Biochemist: The target is a bacterial DUF3768 domain-containing protein: MQRIRIIRELNDQLRQYGIGGKVYITSGIQALEEWLGRAIITTVREFDQFDQSNDPYGEHDMGAVDVAGTKAMWKIDYYDPSITYASDDPADPQKTVRVLTIMLADEY

The starting nanobody, numbered sequentially along its chain, is: EVQLVESGGRLVRTGGSLRLSCAASGFTSSIIAMGWFRQAPGKEREVVAAIRSGSGKTTHASFVKGRFTISRDNAKNTVYLQMNSLKPEDTAVYYCAAKADDPDDLVPEFEYWGQGTQVTVSS

Here is the predicted structure of the unmutated complex.
């Protein structure tokens, strides 16, 4: 319970503020018209439509958005400090490199 | 020339309070967020708080919960960090940082950094 809340807060901080991890945008997103790419990034940043079907563990670690008919996905992955393996403890920022990726839905 | 100038760091006792300030100047593109980071000796730099320029929304690291508050003035190019209930663990160099809008980068990072101001909290 408390561990999941900590993970959720760290994930939200990265997604909403770009803090505590790395943010990557796929080439598919970068190839869009500028206004659409910006709108997708903003929609991901402000996403709050989590429910039990799409976020059953409450981590806020992924979601889907539809912006002007373009479908995109975002997800946060947890790596160890060497970015070689999964993190040993995603609730511990000193053991985790948190990476948010924003992509077209067909790139998922 | 882009500048971020921190001030206000000093020695204080445990339980004390301190207010840091950071003035931003010389930006040719819009500042979209400003933040405070800190680095203790032998540790990696970590986020303390950030504020978005447009909405004014703020975030704070969980380790400062309820003790530190980021804010900005009406000019939006000066940010403050009010630090209350200080603990020895808060001893660090505190850095101001800014994100600026970049037409070639949809997700700009905090790329502009001040020189830092030392905060020391004694027992």
């Amino acid at each position: 319970m408390q561990r999941i809340r900590i993970i959720r807060e760290l994930n939200d901080q990265l997604r909403q503020y770009g803090i505590g991890g790395k943010v990557y945008i796929t080439s598919g997103i970068q190839a869009l018209e500028e206004w659409l790419g910006r709108a997708i990034i903003t929609t991901v940043r402000e996403f709050d439509q989590f429910d039990q079907s799409n976020d059953p563990y409450g981590e806020h670690d992924m979601g889907a958005v539809d912006v002007a008919g373009t479908k995109a996905m975002w997800k946060i992955d947890y790596y160890d400090p060497s970015i070689t393996y999964a993190s040993d403890d995603p609730a511990d920022p000193q053991k985790t490199v948190r990476v948010l990726t924003i992509m077209l839905a067909d790139e998922y | 020339e882009v500048q971020l100038v921190e001030s206000g760091g000093r020695l204080v006792r445990t339980g004390g309070s301190l207010r840091l300030s950071c003035a931003a100047s010389g930006f040719t593109s819009s500042i979209i967020a400003m933040g405070w980071f800190r680095q203790a000796p032998g540790k990696e730099r970590e986020v303390v708080a950030a504020i978005r320029s447009g909405s004014g929304k703020t975030t704070h690291a969980s380790f400062v919960k309820g003790r530190f508050t980021i804010s900005r003035d009406n000019a939006k190019n000066t940010v403050y960090l009010q630090m209350n209930s200080l603990k020895p663990e808060d001893t660090a160099v505190y850095y101001c940082a800014a994100k600026a809008d970049d037409p070639d980068d949809l997700v700009p990072e905090f790329e502009y950094w001040g020189q830092g101001t030392q905060v020391t909290v004694s027992s």

Structural biologist: All structures and binding effects here are computed predictions, not measurements.

Biochemist: In which direction does the binder mutation T59→I shift affinity?

Structural biologist: Downward; predicted affinity drops. In CDR2, T59 hydrogen-bonds to target Q13 and rests against target Y17. Isoleucine gives no reliable pose, perhaps because it lacks the hydroxyl for that bond.

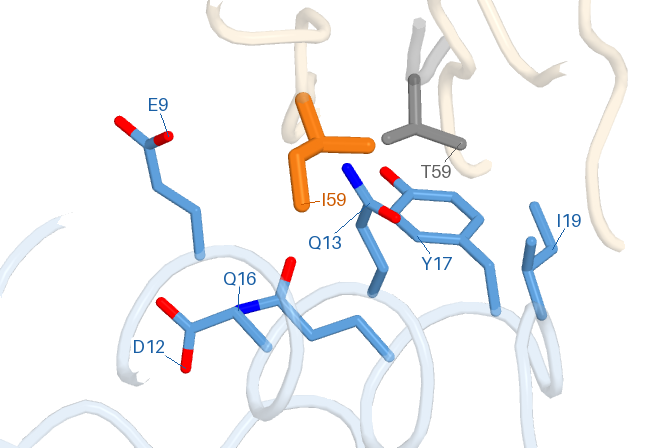
T59→I near target Q13 and Y17, with the old side chain gray, the new one orange and target residues blue. Here and below, any dashes link polar atoms that lie close in one sampled model; only those that persist from model to model count as bonds in the text.

Biochemist: Would T59→F help or hurt the interaction?

Structural biologist: Hurt, by prediction. No convincing complex emerges. Phenylalanine also cannot replace threonine's bond to target Q13, so a small polar residue seems preferable here.

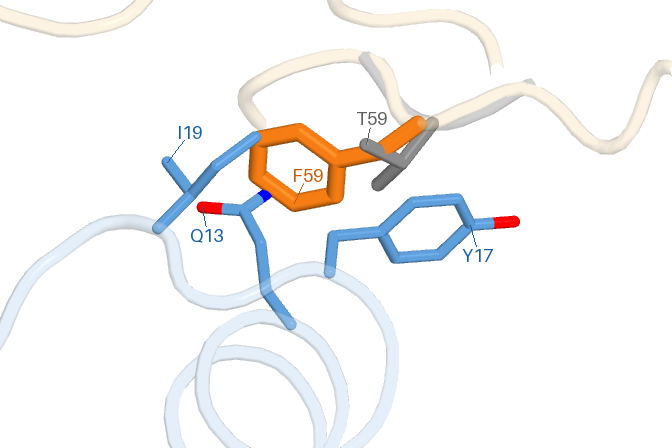
T59→F laid onto the earlier design's pose, with target Q13, Y17 and I19.

Biochemist: Rate K99→Y: helps, hurts, or neutral?

Structural biologist: It hurts in the model. K99, in CDR3, hydrogen-bonds to the backbone of target Y17. The tyrosine candidate cannot be placed with confidence; a rigid ring may fit poorly where a flexible chain lies.

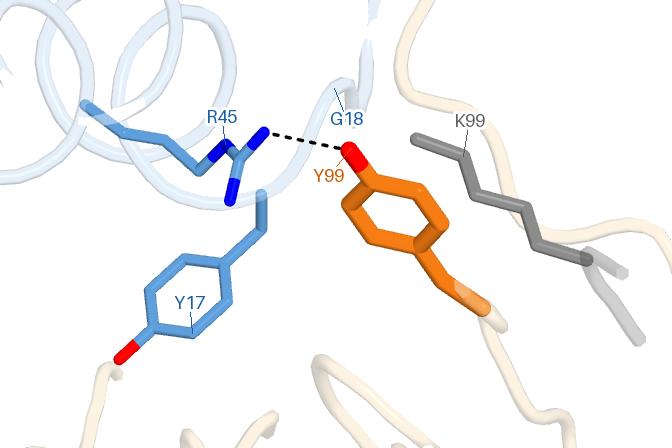
K99→Y with target Y17, G18 and R45.

Biochemist: Which way does R52→L move affinity?

Structural biologist: Upward; affinity is predicted to rise, and this candidate becomes the template for further mutations. In CDR2, R52 bonds to the target's Q16 backbone and touches its Y17 and R45, putting two positive charges close together. Leucine keeps the Y17 contact, and relief from repulsion plausibly outweighs the lost bond.

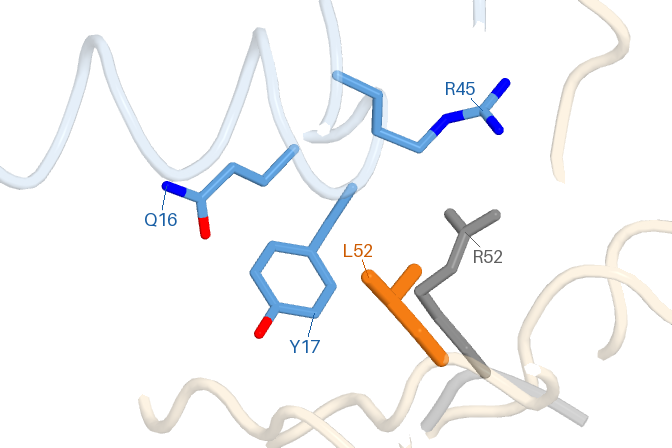
R52→L with target Q16, Y17 and R45.

Biochemist: Does V107→Y help or hurt?

Structural biologist: Neither, really; predicted binding is similar, so valine stays. This CDR3 residue nestles against the target's hydrophobic V23, I25 and I41. Tyrosine keeps those contacts and hydrogen-bonds to the target backbone at L14, R15 and G18. Meanwhile, binder L52 gains target R45 and binder L106 loses target I25. The new bonds may only repay the cost of burying a hydroxyl.

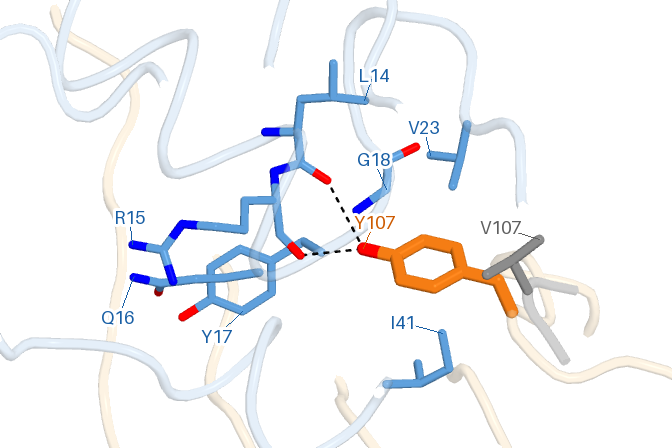
V107→Y with target L14, R15, G18, V23 and I41.

Biochemist: How do you rate K99→M?

Structural biologist: Neutral, as modelled, and the template is unchanged. Methionine trades the bond to target Y17's backbone for packing against that residue, while binder D105 gains a backbone hydrogen bond to target R38. A flexible chain seems sufficient here, even without charge.

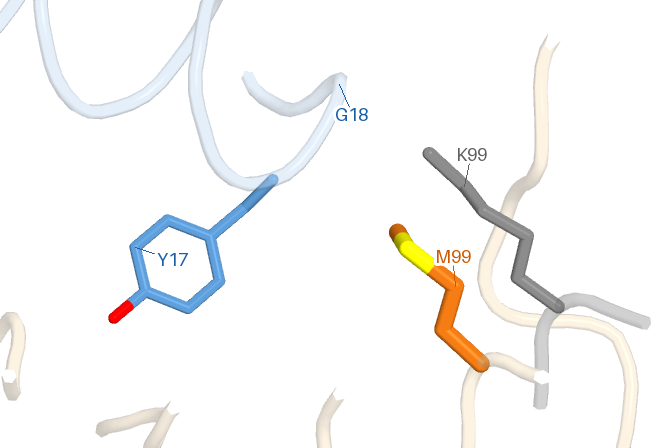
K99→M with target Y17 and G18.

Biochemist: Where does K57→R take affinity?

Structural biologist: In neither direction; computed affinity holds about level, so lysine remains. This CDR2 position bonds to target Y17 through its backbone, which either residue can supply.

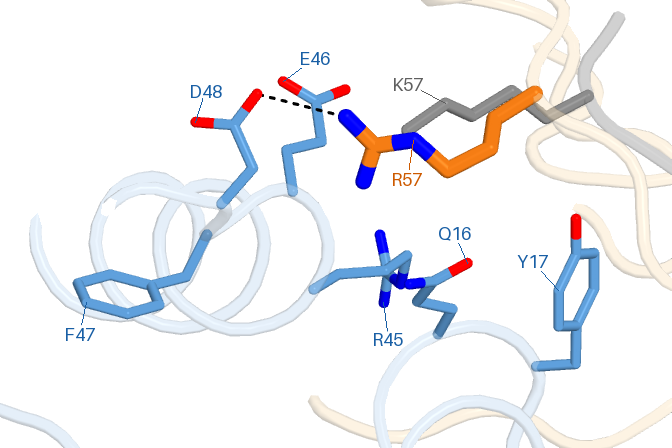
K57→R with target Y17, E46 and D48.

Biochemist: Would A50→Y help or hurt?

Structural biologist: Hurt, and badly, the prediction says. A50 in CDR2 only grazes target Y17, and tyrosine leaves no dependable binding arrangement. There is probably too little room for a ring.

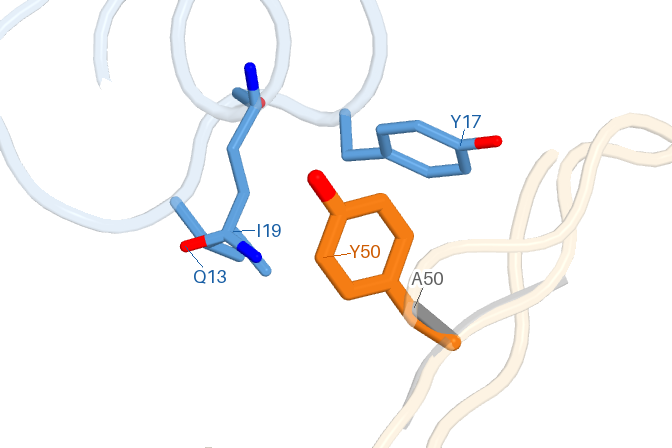
A50→Y laid onto the earlier design's pose, with target Q13, Y17 and I19.

Biochemist: Is L52→T helpful, harmful, or neutral?

Structural biologist: Harmful to predicted binding. Leucine lies against target Y17, whereas the threonine candidate finds no clear pose. Its shorter, more polar side chain may cover that ring less well.

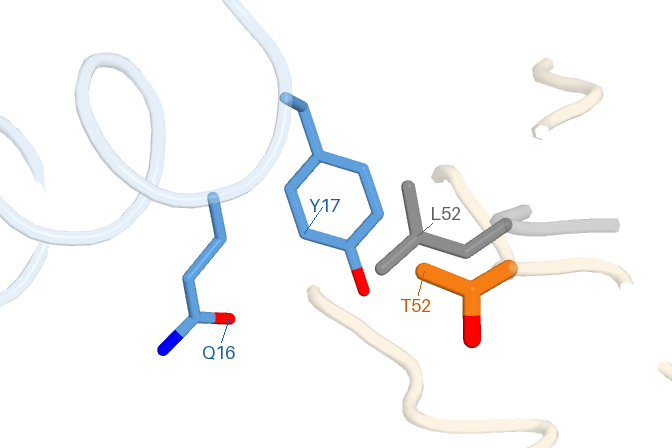
L52→T with target Q16 and Y17.

Biochemist: Predict the shift in affinity for L52→W.

Structural biologist: Steeply downward, in the model. Leucine's fit against target Y17 gives way to an uncertain placement. Tryptophan is hydrophobic too, so its bulk is the likely problem.

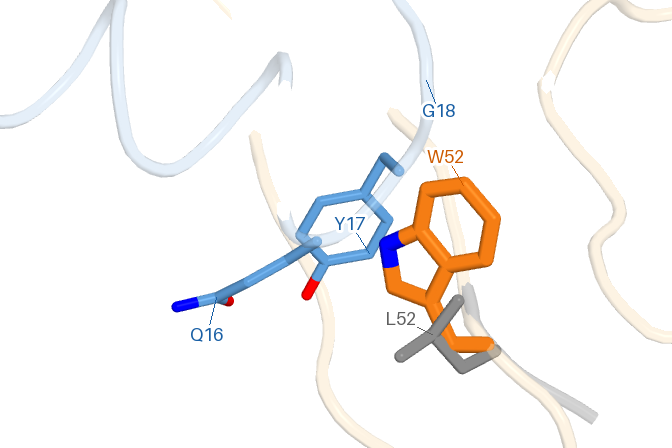
L52→W laid onto the earlier design's pose, with target Q16, Y17 and G18.

Biochemist: Does L52→N help or hurt?

Structural biologist: It is predicted to hurt greatly, and no trustworthy pose appears. Asparagine is close to leucine in size but polar, which suggests that target Y17 needs a nonpolar neighbor here.

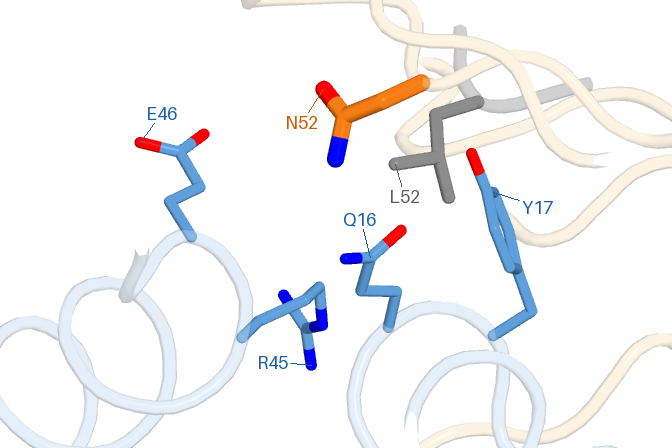
L52→N with target Q16, Y17 and R45.

Biochemist: What is your rating of G54→R?

Structural biologist: It helps predicted binding and joins L52 in the template. The CDR2 glycine has no lasting contact with the target. Arginine reaches target T42, and neighboring binder S55 gains a hydrogen bond to target E46. Positive charge may also suit this acidic stretch.

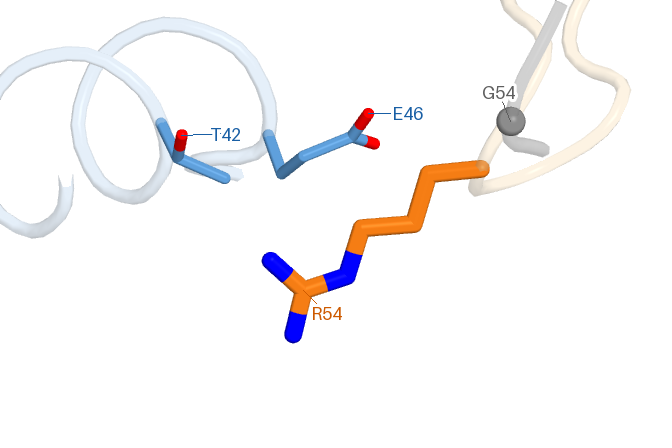
G54→R with target T42 and E46.

Biochemist: Which way does affinity go with L52→K?

Structural biologist: Downward; a large drop is predicted. Leucine now touches target Q16, Y17 and R45. Lysine keeps Y17 and bonds to the Q16 backbone. Binder T59 and H60 gain contacts with target Q13, and binder P103 with target R38, but binder I32, A50 and S55 lose target R45, Y17 and E46, respectively. As with arginine, a positive charge near target R45 is probably unwelcome.

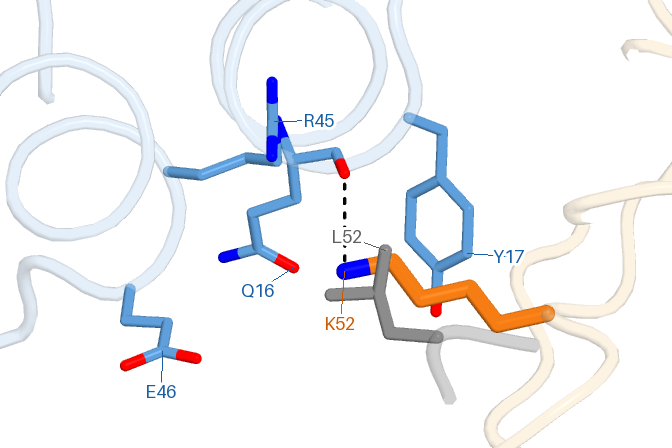
L52→K with target Q16, Y17, R45 and E46.

Biochemist: Would I51→M help or hurt?

Structural biologist: Help, by prediction, and the template takes it on. Either residue at this CDR2 position merely brushes target Y17, so direct contact doesn't explain the gain. However, binder A33 now meets that tyrosine, and binder A50 and L52 form backbone hydrogen bonds to it. Methionine may let its neighbors settle better.

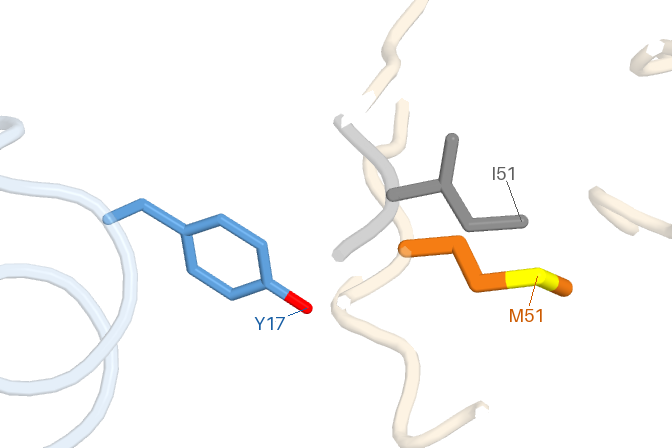
I51→M with target Y17.

Biochemist: On this template, how does V107→Y rate?

Structural biologist: Neutral again in the model, so it is not kept. Tyrosine retains valine's contacts with target V23, I25 and I41 and adds the same bonds to the target backbone. Binder T59 also bonds to target Q13, and binder K99 leans on target Y17. Extra contacts need not improve a design.

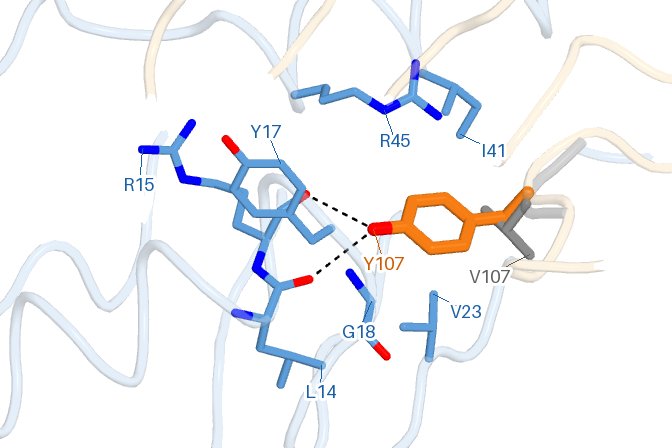
V107→Y with target L14, R15, G18, V23 and I41.

Biochemist: In which direction does V107→I shift affinity?

Structural biologist: Neither; expected affinity is about the same, and valine stays. Both side chains touch target V23, I25 and I41, so the extra carbon apparently adds little.

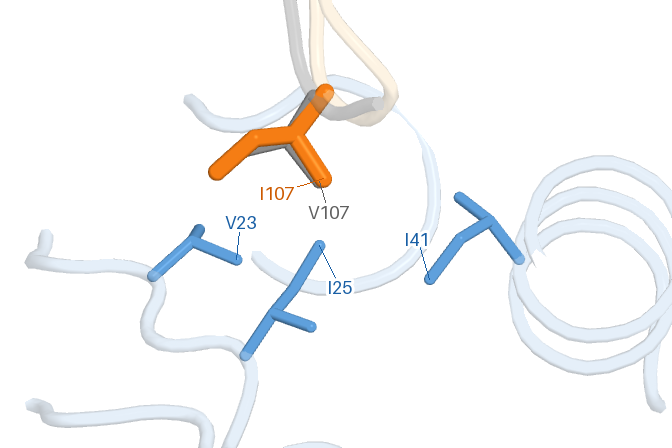
V107→I with target V23, I25 and I41.

Biochemist: Which design comes out best overall?

Structural biologist: The one carrying R52→L + G54→R + I51→M. It is predicted to be far better than the start, with moderate confidence in its interface. Its sequence is: EVQLVESGGRLVRTGGSLRLSCAASGFTSSIIAMGWFRQAPGKEREVVAAMLSRSGKTTHASFVKGRFTISRDNAKNTVYLQMNSLKPEDTAVYYCAAKADDPDDLVPEFEYWGQGTQVTVSS

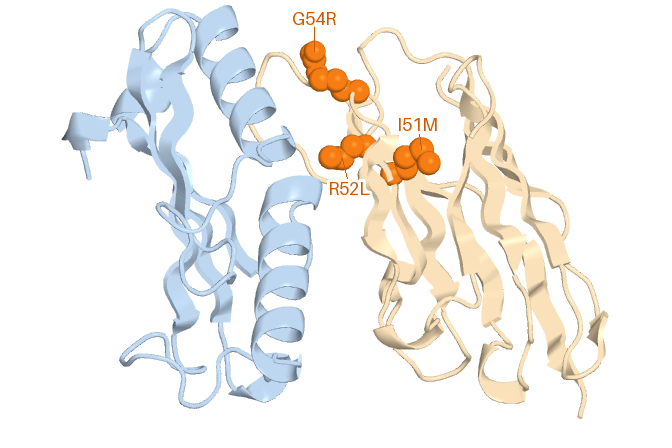
The whole final complex, with the target pale blue, the binder pale orange and side chains that differ from the start as orange spheres.

Biochemist: What does this target want from a binder?

Structural biologist: The predictions favor surrounding target Y17. Binder A33, A50, L52, T59 and F110 lie against it, the backbones of binder A50, L52 and K57 hydrogen-bond to it, and binder K99 bonds to its backbone. Position 52 does best with leucine, medium-sized and nonpolar, while methionine at 51 seems to help indirectly.

Around that center, the modelled interface matches the target's chemistry. Hydrophobic binder F37, V47 and F110 cover target I19, and binder V107 covers target V23, I25 and I41, where larger residues bring no clear gain. Binder R54, S55 and K57 meet acidic target E46, with K57 also pairing with target D48, and binder D101 forms a salt bridge with target R38.

The predictions argue against tyrosine at binder positions 50 and 99, hydrophobic replacements for binder T59, and polar, positively charged or very bulky side chains at binder position 52.